Side chains at a minibinder interface with a Comamonas DUF4376 protein

A phenylalanine on one helix of the target, a DUF4376 domain-containing protein from Comamonas, meets both the N-terminal loop and the third helix of a 65-residue minibinder.

Target sequence: MSTIDWTQRKAAPTASERLQVERDRLHRLVNEQYAKRMSAVALPYPQYERESWPIQLQEAQALAADPEAATPWIDACATQRGLECSELAQRILTKDSAYRFISGQLTGARQAHEDAIEALQDLEALRSYDETQGWPQA

Starting binder: MKEIAAELLSLLKERLEIAQEAGDKPEIIEELKENVKQLQKVAGTDDIDAIFKIVVAIAFGALRN

Computed backbone of the complex, before any changes:
């Protein structure tokens, strides 16, 4: 009975462990590319404003469908901004539509990178993988 | 993705009509006209990068307003 055999086994990574170290590195880099690109399109909003987005969208959609819809959030915001409620509603709908397109494209590019990284079985292919390519160009 | 670009184009055209009728600032009207023109030109194509570029520009405008 020897602890040396168990200690020696822990000291040398297997081929599979080396592949996973490279995949973990690439997933981190892909997430950094994603965060950088989301930030570059200036889509982050203050936390409290983000928390009200479902309400903003629901009211804007309701007002677009029915000019008599009750829209207390839009009423209050439009009053402070000096806008008509219908104009603010259209701005909210436009922002949501643009966000859905941008978010979908960037999320899709991130997930495509993740899929490609998981499919690679060659250490040198992983080490030479270029996570900066294949993103939508802004 | 085509559906979202078409939806955005429709929303921009409506915003432009409202801005023109209300007599909004000339620079806002010209920005909306340019955005409508550029999105309409590419929205029906397979050029996803061109569409992405104009949608990002529209999003920057929406954040300012």
């Amino acid at each position: 009975m020897s602890t040396i055999d168990w200690t020696q086994r822990k000291a040398a990574p297997t081929a599979s462990e080396r592949l996973q170290v490279e995949r973990d590195r690439l997933h981190r880099l892909v997430n950094e590319q994603y965060a950088k690109r989301m930030s570059a399109v200036a889509l982050p909003y203050p936390q409290y404003e983000r928390e009200s987005w479902p309400i903003q969208l629901q009211e804007a959609q309701a007002l677009a469908a029915d000019p008599e819809a009750a829209t207390p959030w839009i009423d209050a915001c439009a009053t402070q901004r000096g806008l008509e409620c219908s104009e603010l509603a259209q701005r909210i709908l436009t922002k949501d539509s643009a966000y859905r397109f941008i978010s979908g494209q960037l999320t899709g590019a991130r997930q495509a990178h993740e899929d490609a990284i998981e499919a690679l079985q060659d250490l040198e292919a992983l080490r030479s993988y270029d996570e900066t390519q294949g993103w939508p160009q802004a | 993705m085509k559906e979202i670009a078409a939806e955005l184009l429709s929303l921009l055209k409506e915003r432009l009509e409202i801005a023109q009728e209300a007599g909004d600032k000339p620079e806002i009207i010209e920005e909306l006209k340019e955005n409508v023109k550029q999105l309409q030109k590419v929205a029906g194509t397979d050029d996803i990068d061109a569409i992405f570029k104009i949608v990002v520009a529209i999003a920057f405008g929406a954040l300012r307003n």

That target residue is Phe101. Near it lie the nonpolar Ala98 and Ile102, while Glu87, Gln90 and Arg91 form a polar stretch facing the binder's first helix. All structures and effects on binding here come from computation, not measurement. Every swap is made in the binder, on the best design so far.

1. Problem: What does L63W, near the end of helix 3, do? Solution: The calculation finds little difference, so Leu63 stays. Leucine rests against the target's Tyr45, and tryptophan also reaches Leu43 and Pro44. Covering more of this loop brings no evident benefit.

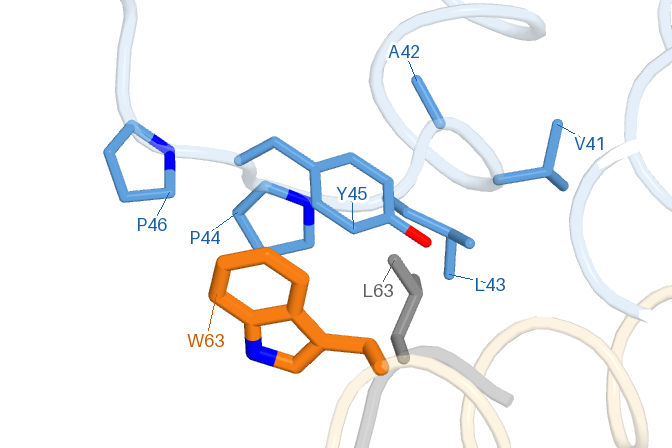
L63W is shown with the old side chain gray, the new one orange, and target residues including Leu43, Pro44 and Tyr45 blue. In every panel, a dashed line is a polar contact in that particular model; a bond that most other predictions lack is treated as absent in the text.

2. Problem: How does helix 3 respond to A59F? Solution: The swap is predicted to stabilize the complex and is kept. Alanine only grazes the target's Ala98 and Ile102, whereas phenylalanine lies against both, along with Val41, Tyr45, Lys95 and Tyr99. The ring probably fills a largely nonpolar hollow that a methyl group leaves empty.

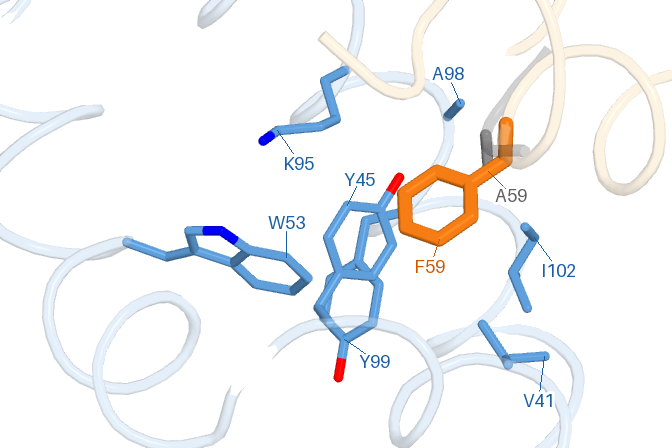
A59F is shown among target residues including Val41, Tyr45, Tyr99 and Ile102.

3. Problem: What happens when K53M removes a charge from helix 3? Solution: The mutant underperforms badly in silico and is dropped. Lys53 leans on the target's last residue, Ala138, but with methionine the binder cannot be placed reliably. That modest contact does not explain so large a loss.

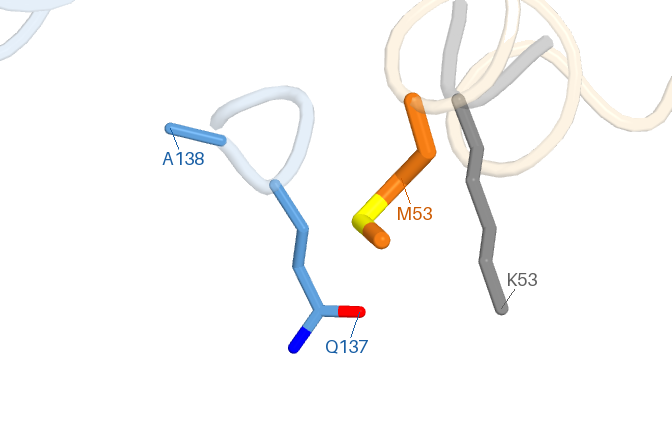
K53M is shown beside the target's Gln137 and Ala138.

4. Problem: What follows from F52I/F59R, both in helix 3? Solution: The calculation strongly disfavors the pair and yields no dependable binding arrangement. The binder's Phe52 normally spans the target's Phe101, Ile102, Gln105, Leu106 and the tail from Pro136 to Ala138. Losing that ring could hurt, as could putting a charge in the hollow around position 59.

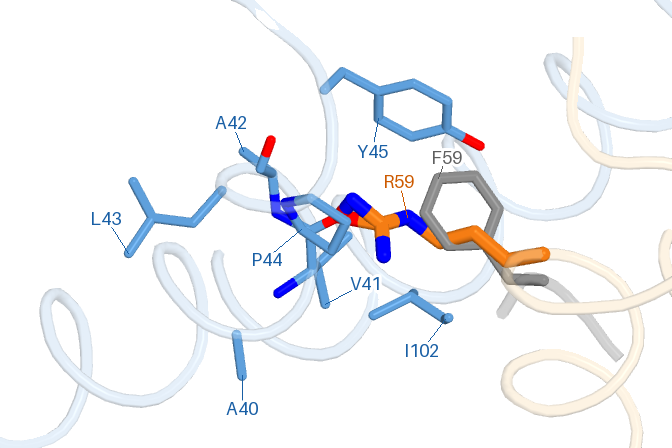
F59R is shown with target residues including Val41, Tyr45 and Ile102.

5. Problem: What about F52I alone? Solution: It is expected to reduce affinity sharply, so Phe52 remains. Again the model cannot settle the binder on the target, now with Phe59 intact. The shorter, branched isoleucine presumably cannot bridge the target's helix and tail as a flat ring does.

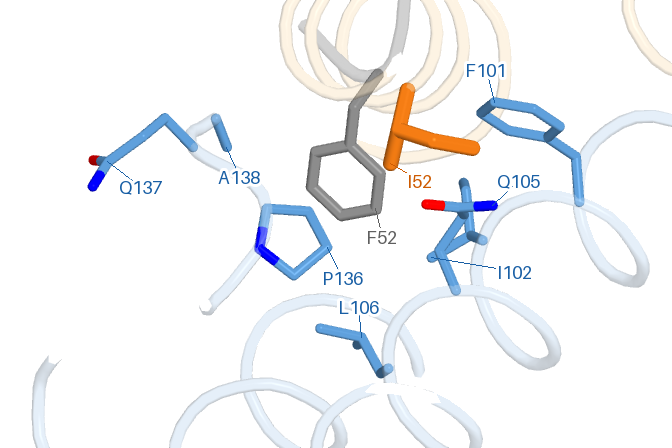
F52I, laid onto the earlier design's pose, is shown with target residues including Phe101, Leu106 and Pro136.

6. Problem: How does D49Q/N65S, changing helix 3 and the C-terminus, compare? Solution: Predicted affinity is about the same, and the mutant is set aside. Like aspartate, Gln49 hydrogen-bonds to the backbone of the target's Gln137, and it adds contact with Pro136. Either residue at position 65 merely brushes the target's Arg81 and Arg91.

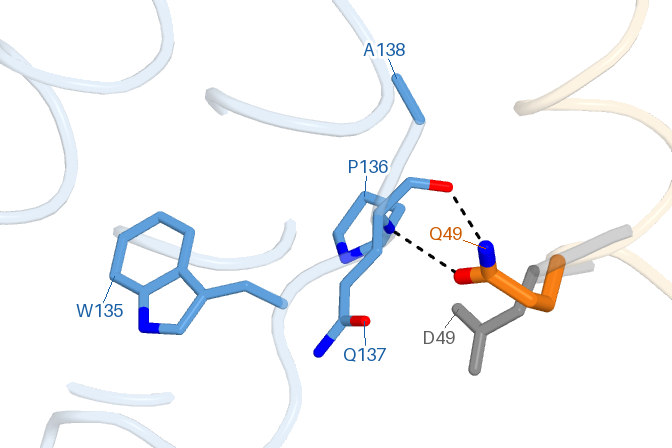
D49Q is shown against the target's Trp135, Pro136, Gln137 and Ala138.

7. Problem: Where does the helix 3 pair I51L/F59Q rank? Solution: It underperforms the best design so far in silico. Leu51 preserves isoleucine's contact with the target's Phe101, but Gln59 retains only Ala98 and Ile102 of the ring's partners. A poorly filled hollow is a plausible cause, although neither swap is tested alone.

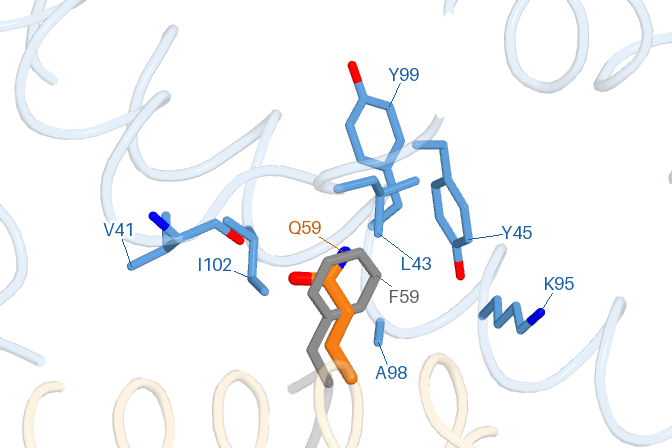
F59Q is shown with target residues including Tyr45, Ala98 and Ile102.

8. Problem: What comes of L11S/F59V, in helices 1 and 3? Solution: These swaps are predicted to destabilize the complex greatly. The binder's Leu11 touches the target's Leu93 and Thr94 and makes a backbone hydrogen bond to Gln90; serine keeps just Thr94. Val59 reaches only the target's Ile102. Nonpolar packing thins in both places, and either may contribute.

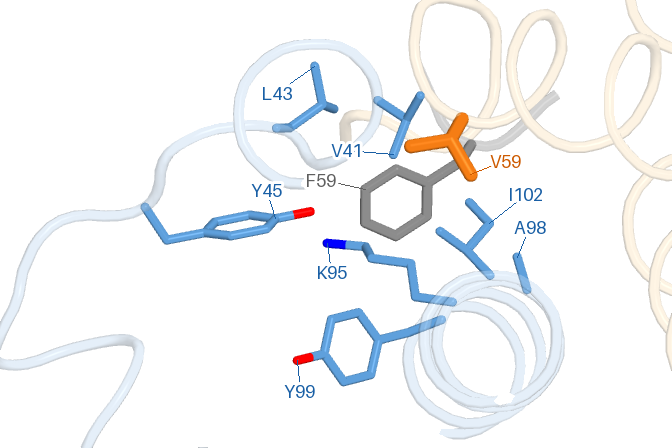
F59V is shown with target residues including Val41, Tyr45 and Ile102.

9. Problem: What is the effect of M1S, in the N-terminal loop? Solution: It is disfavored by the calculation. Met1 has no consistent partner in the best design so far, and serine scarcely reaches the target's Phe101 and Gln105, so local contacts explain little. The cost may be indirect, since the binder's Glu7 loses its salt bridge to the target's Arg100 and Leu11 loses some of its contacts.

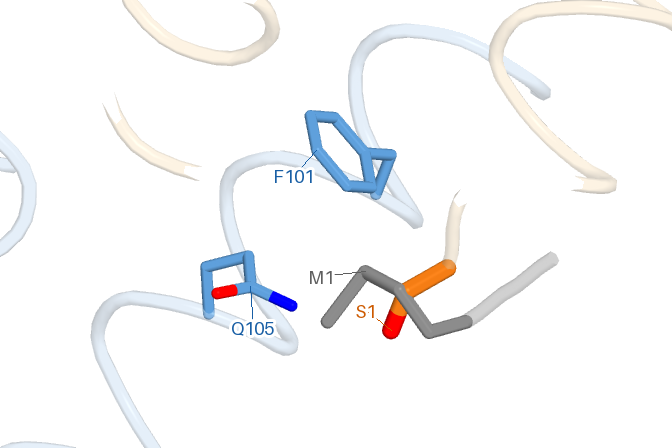
M1S is shown near the target's Phe101 and Gln105.

10. Problem: How does L11K fare in helix 1? Solution: Lysine is expected to reduce affinity, so leucine stays. Lys11 still meets the target's Leu93 but gives up Thr94 and the backbone hydrogen bond to Gln90. A flexible chain with a charged tip seems a poor substitute for leucine's compact nonpolar end.

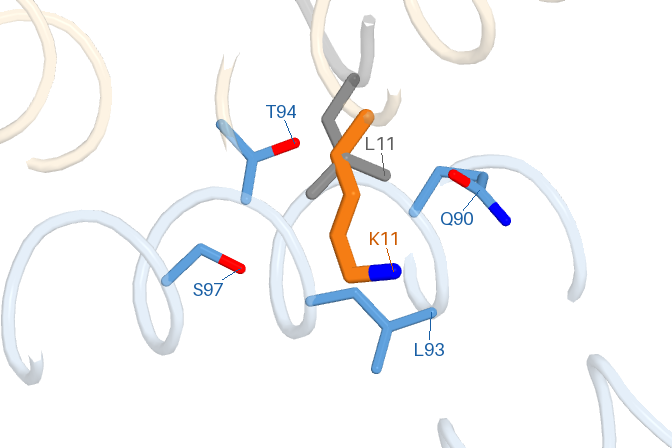
L11K is shown facing the target's Gln90, Leu93, Thr94 and Ser97.

11. Problem: What does D49Q/F60L do in helix 3? Solution: This mutant outperforms by a wide margin in silico and becomes the best design so far. Gln49 again adds the target's Pro136, while Leu60 keeps phenylalanine's partners, Val41 and Pro44. Nearby, the binder's Phe59 now reaches the target's Trp53, so the smaller leucine may let that ring settle deeper. D49Q made little difference alongside N65S, which hints at Leu60, but no mutant isolates it.

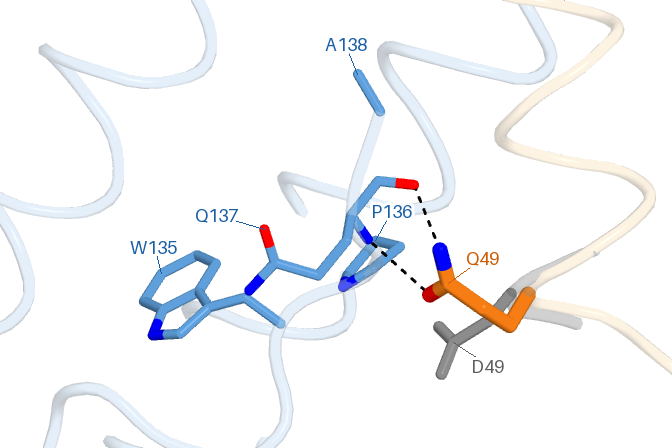
D49Q is shown with the target's tail, Trp135 through Ala138.

12. Problem: How does I4V/L11V, in the N-terminal loop and helix 1, turn out? Solution: It is heavily disfavored by the calculation. Val4 still touches the target's Phe101, and Val11 still touches Leu93 and Thr94, though the backbone hydrogen bond to Gln90 disappears. Shorter side chains may fit more loosely, but the contacts only partly account for the size of the drop.

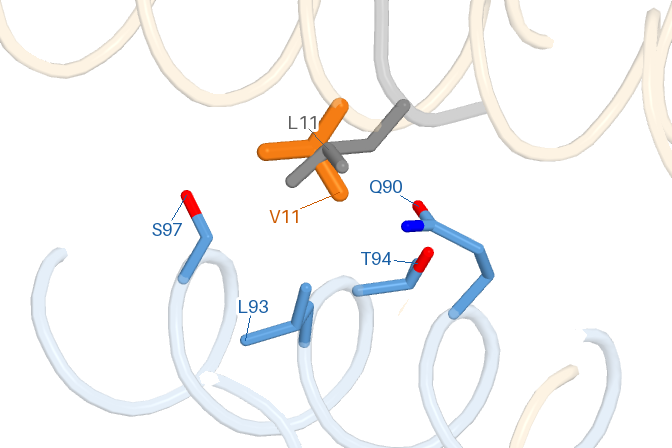
L11V is shown beside the target's Gln90, Leu93, Thr94 and Ser97.

13. Problem: What if F52W/K53W puts adjacent tryptophans in helix 3? Solution: The pair is predicted to destabilize the complex severely. Trp52 holds on to the target's helix and Pro136 but loses Gln137 and Ala138, and binder position 53 shifts from Ala138 to Gln137. The binder's Val56 also loses Ala138, suggesting that the added bulk displaces the target's tail.

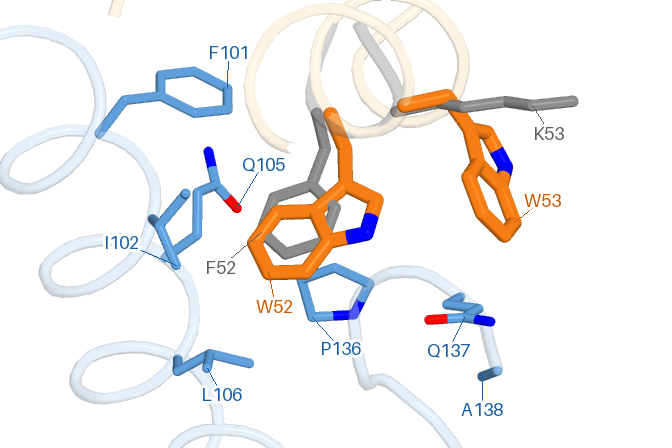
F52W/K53W is shown with target residues including Phe101, Gln137 and Ala138.

14. Problem: What results from D24E/L60Q, in a loop and helix 3? Solution: The mutant underperforms in silico. Glu24, like aspartate, forms a salt bridge with the target's Arg91 while sitting near the like-charged Glu87. Gln60 trades packing against the target's Val41 and Pro44 for hydrogen bonds to the backbone of Ala40 and Val41. Those bonds may not repay the cost of stripping water from an amide, though the swaps are not separated.

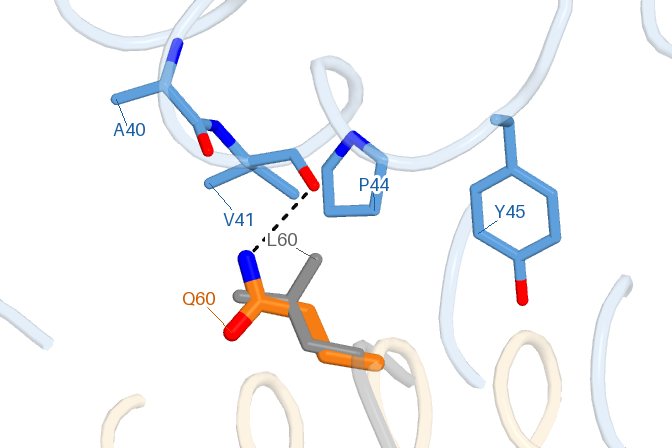
L60Q is shown with the target's Ala40, Val41, Pro44 and Tyr45.

15. Problem: Where does L60N/A62K, late in helix 3, leave the design? Solution: It is expected to reduce affinity substantially. Asn60 only skims the target's Val41 and Pro44, where leucine sat firmly, and Lys62 finds no lasting partner, whereas alanine touched the target's Lys95. Both losses could loosen this end of the helix.

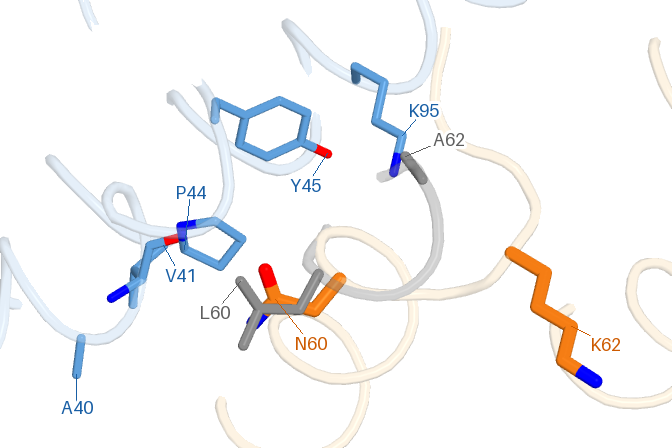
L60N/A62K is shown with target residues including Val41, Pro44 and Lys95.

16. Problem: What happens when E7K/R15D reverses two charges on helix 1? Solution: The calculation strongly disfavors it. Lys7 forfeits the salt bridge to the target's Arg100. Arg15 sat close to the target's positive Arg91, but Asp15 sits close to its negative Glu87, apparently exchanging one repulsion for another.

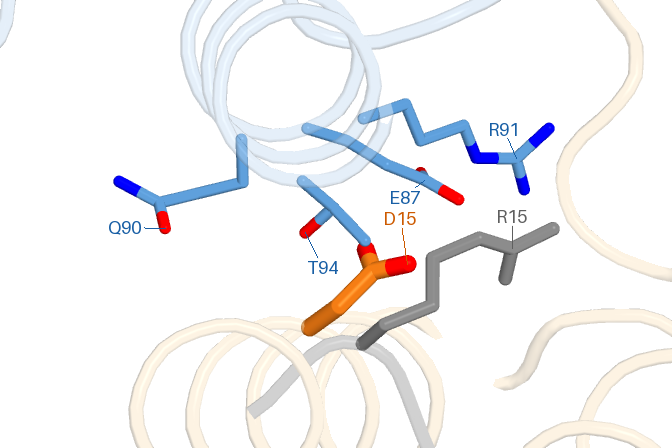
R15D is shown among the target's Glu87, Gln90, Arg91 and Thr94.

17. Problem: What does R15T do on the same helix? Solution: It is expected to enhance affinity and is carried forward. Arginine pressed against the target's like-charged Arg91, whereas threonine hydrogen-bonds to its Thr94. A small, neutral, polar side chain probably suits a spot flanked by charges of both signs. The binder's Leu63 also moves from the target's Pro44 and Tyr45 onto Arg91 and Thr94.

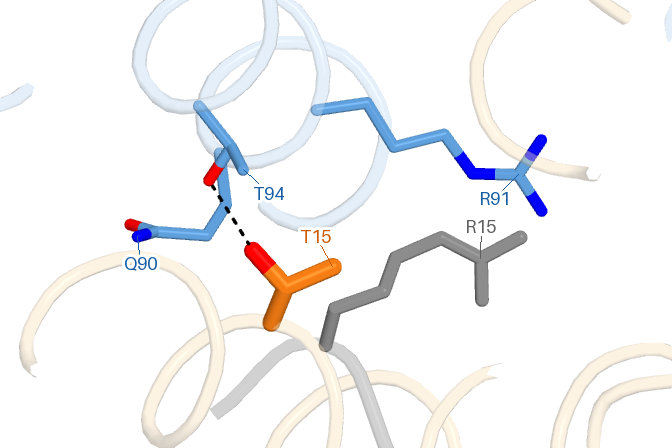
R15T is shown beside the target's Gln90, Arg91 and Thr94.

The best design overall carries R15T/D49Q/A59F/F60L and far outperforms the starting binder in silico, with a confidently predicted interface.

Its sequence: MKEIAAELLSLLKETLEIAQEAGDKPEIIEELKENVKQLQKVAGTDDIQAIFKIVVAIFLGALRN

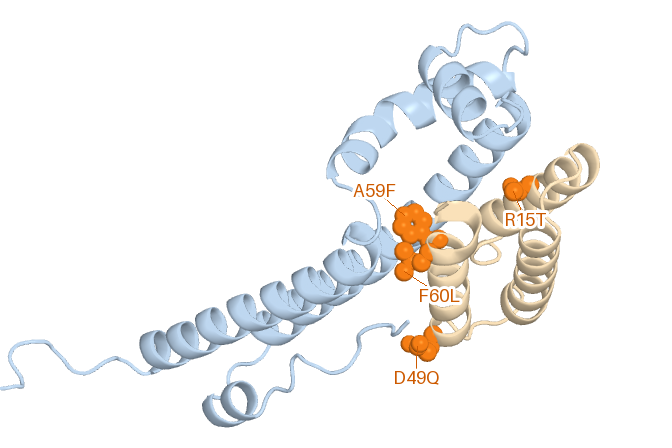
The whole final complex is shown with the target pale blue, the binder pale orange, and side chains that differ from the start as orange spheres.

What, then, does this target want from a binder? The predictions favor two phenylalanines on helix 3: Phe52 between the target's Phe101 helix and its tail, and Phe59 in the hollow lined by Val41, Tyr45 and Ile102. Around these rings they favor the binder's Lys53 and, as a pair, Gln49 with Leu60. On helix 1 they favor leucine at 11, neutral threonine at 15, and a glutamate at 7 opposite the target's Arg100.

They disfavor isoleucine at 52, methionine at 53, lysine at 11 and serine at 1. On the less direct evidence of paired swaps, they also argue against smaller or polar side chains at 11 and 59, amides at 60, tryptophans at 52 and 53, and reversed charges on helix 1.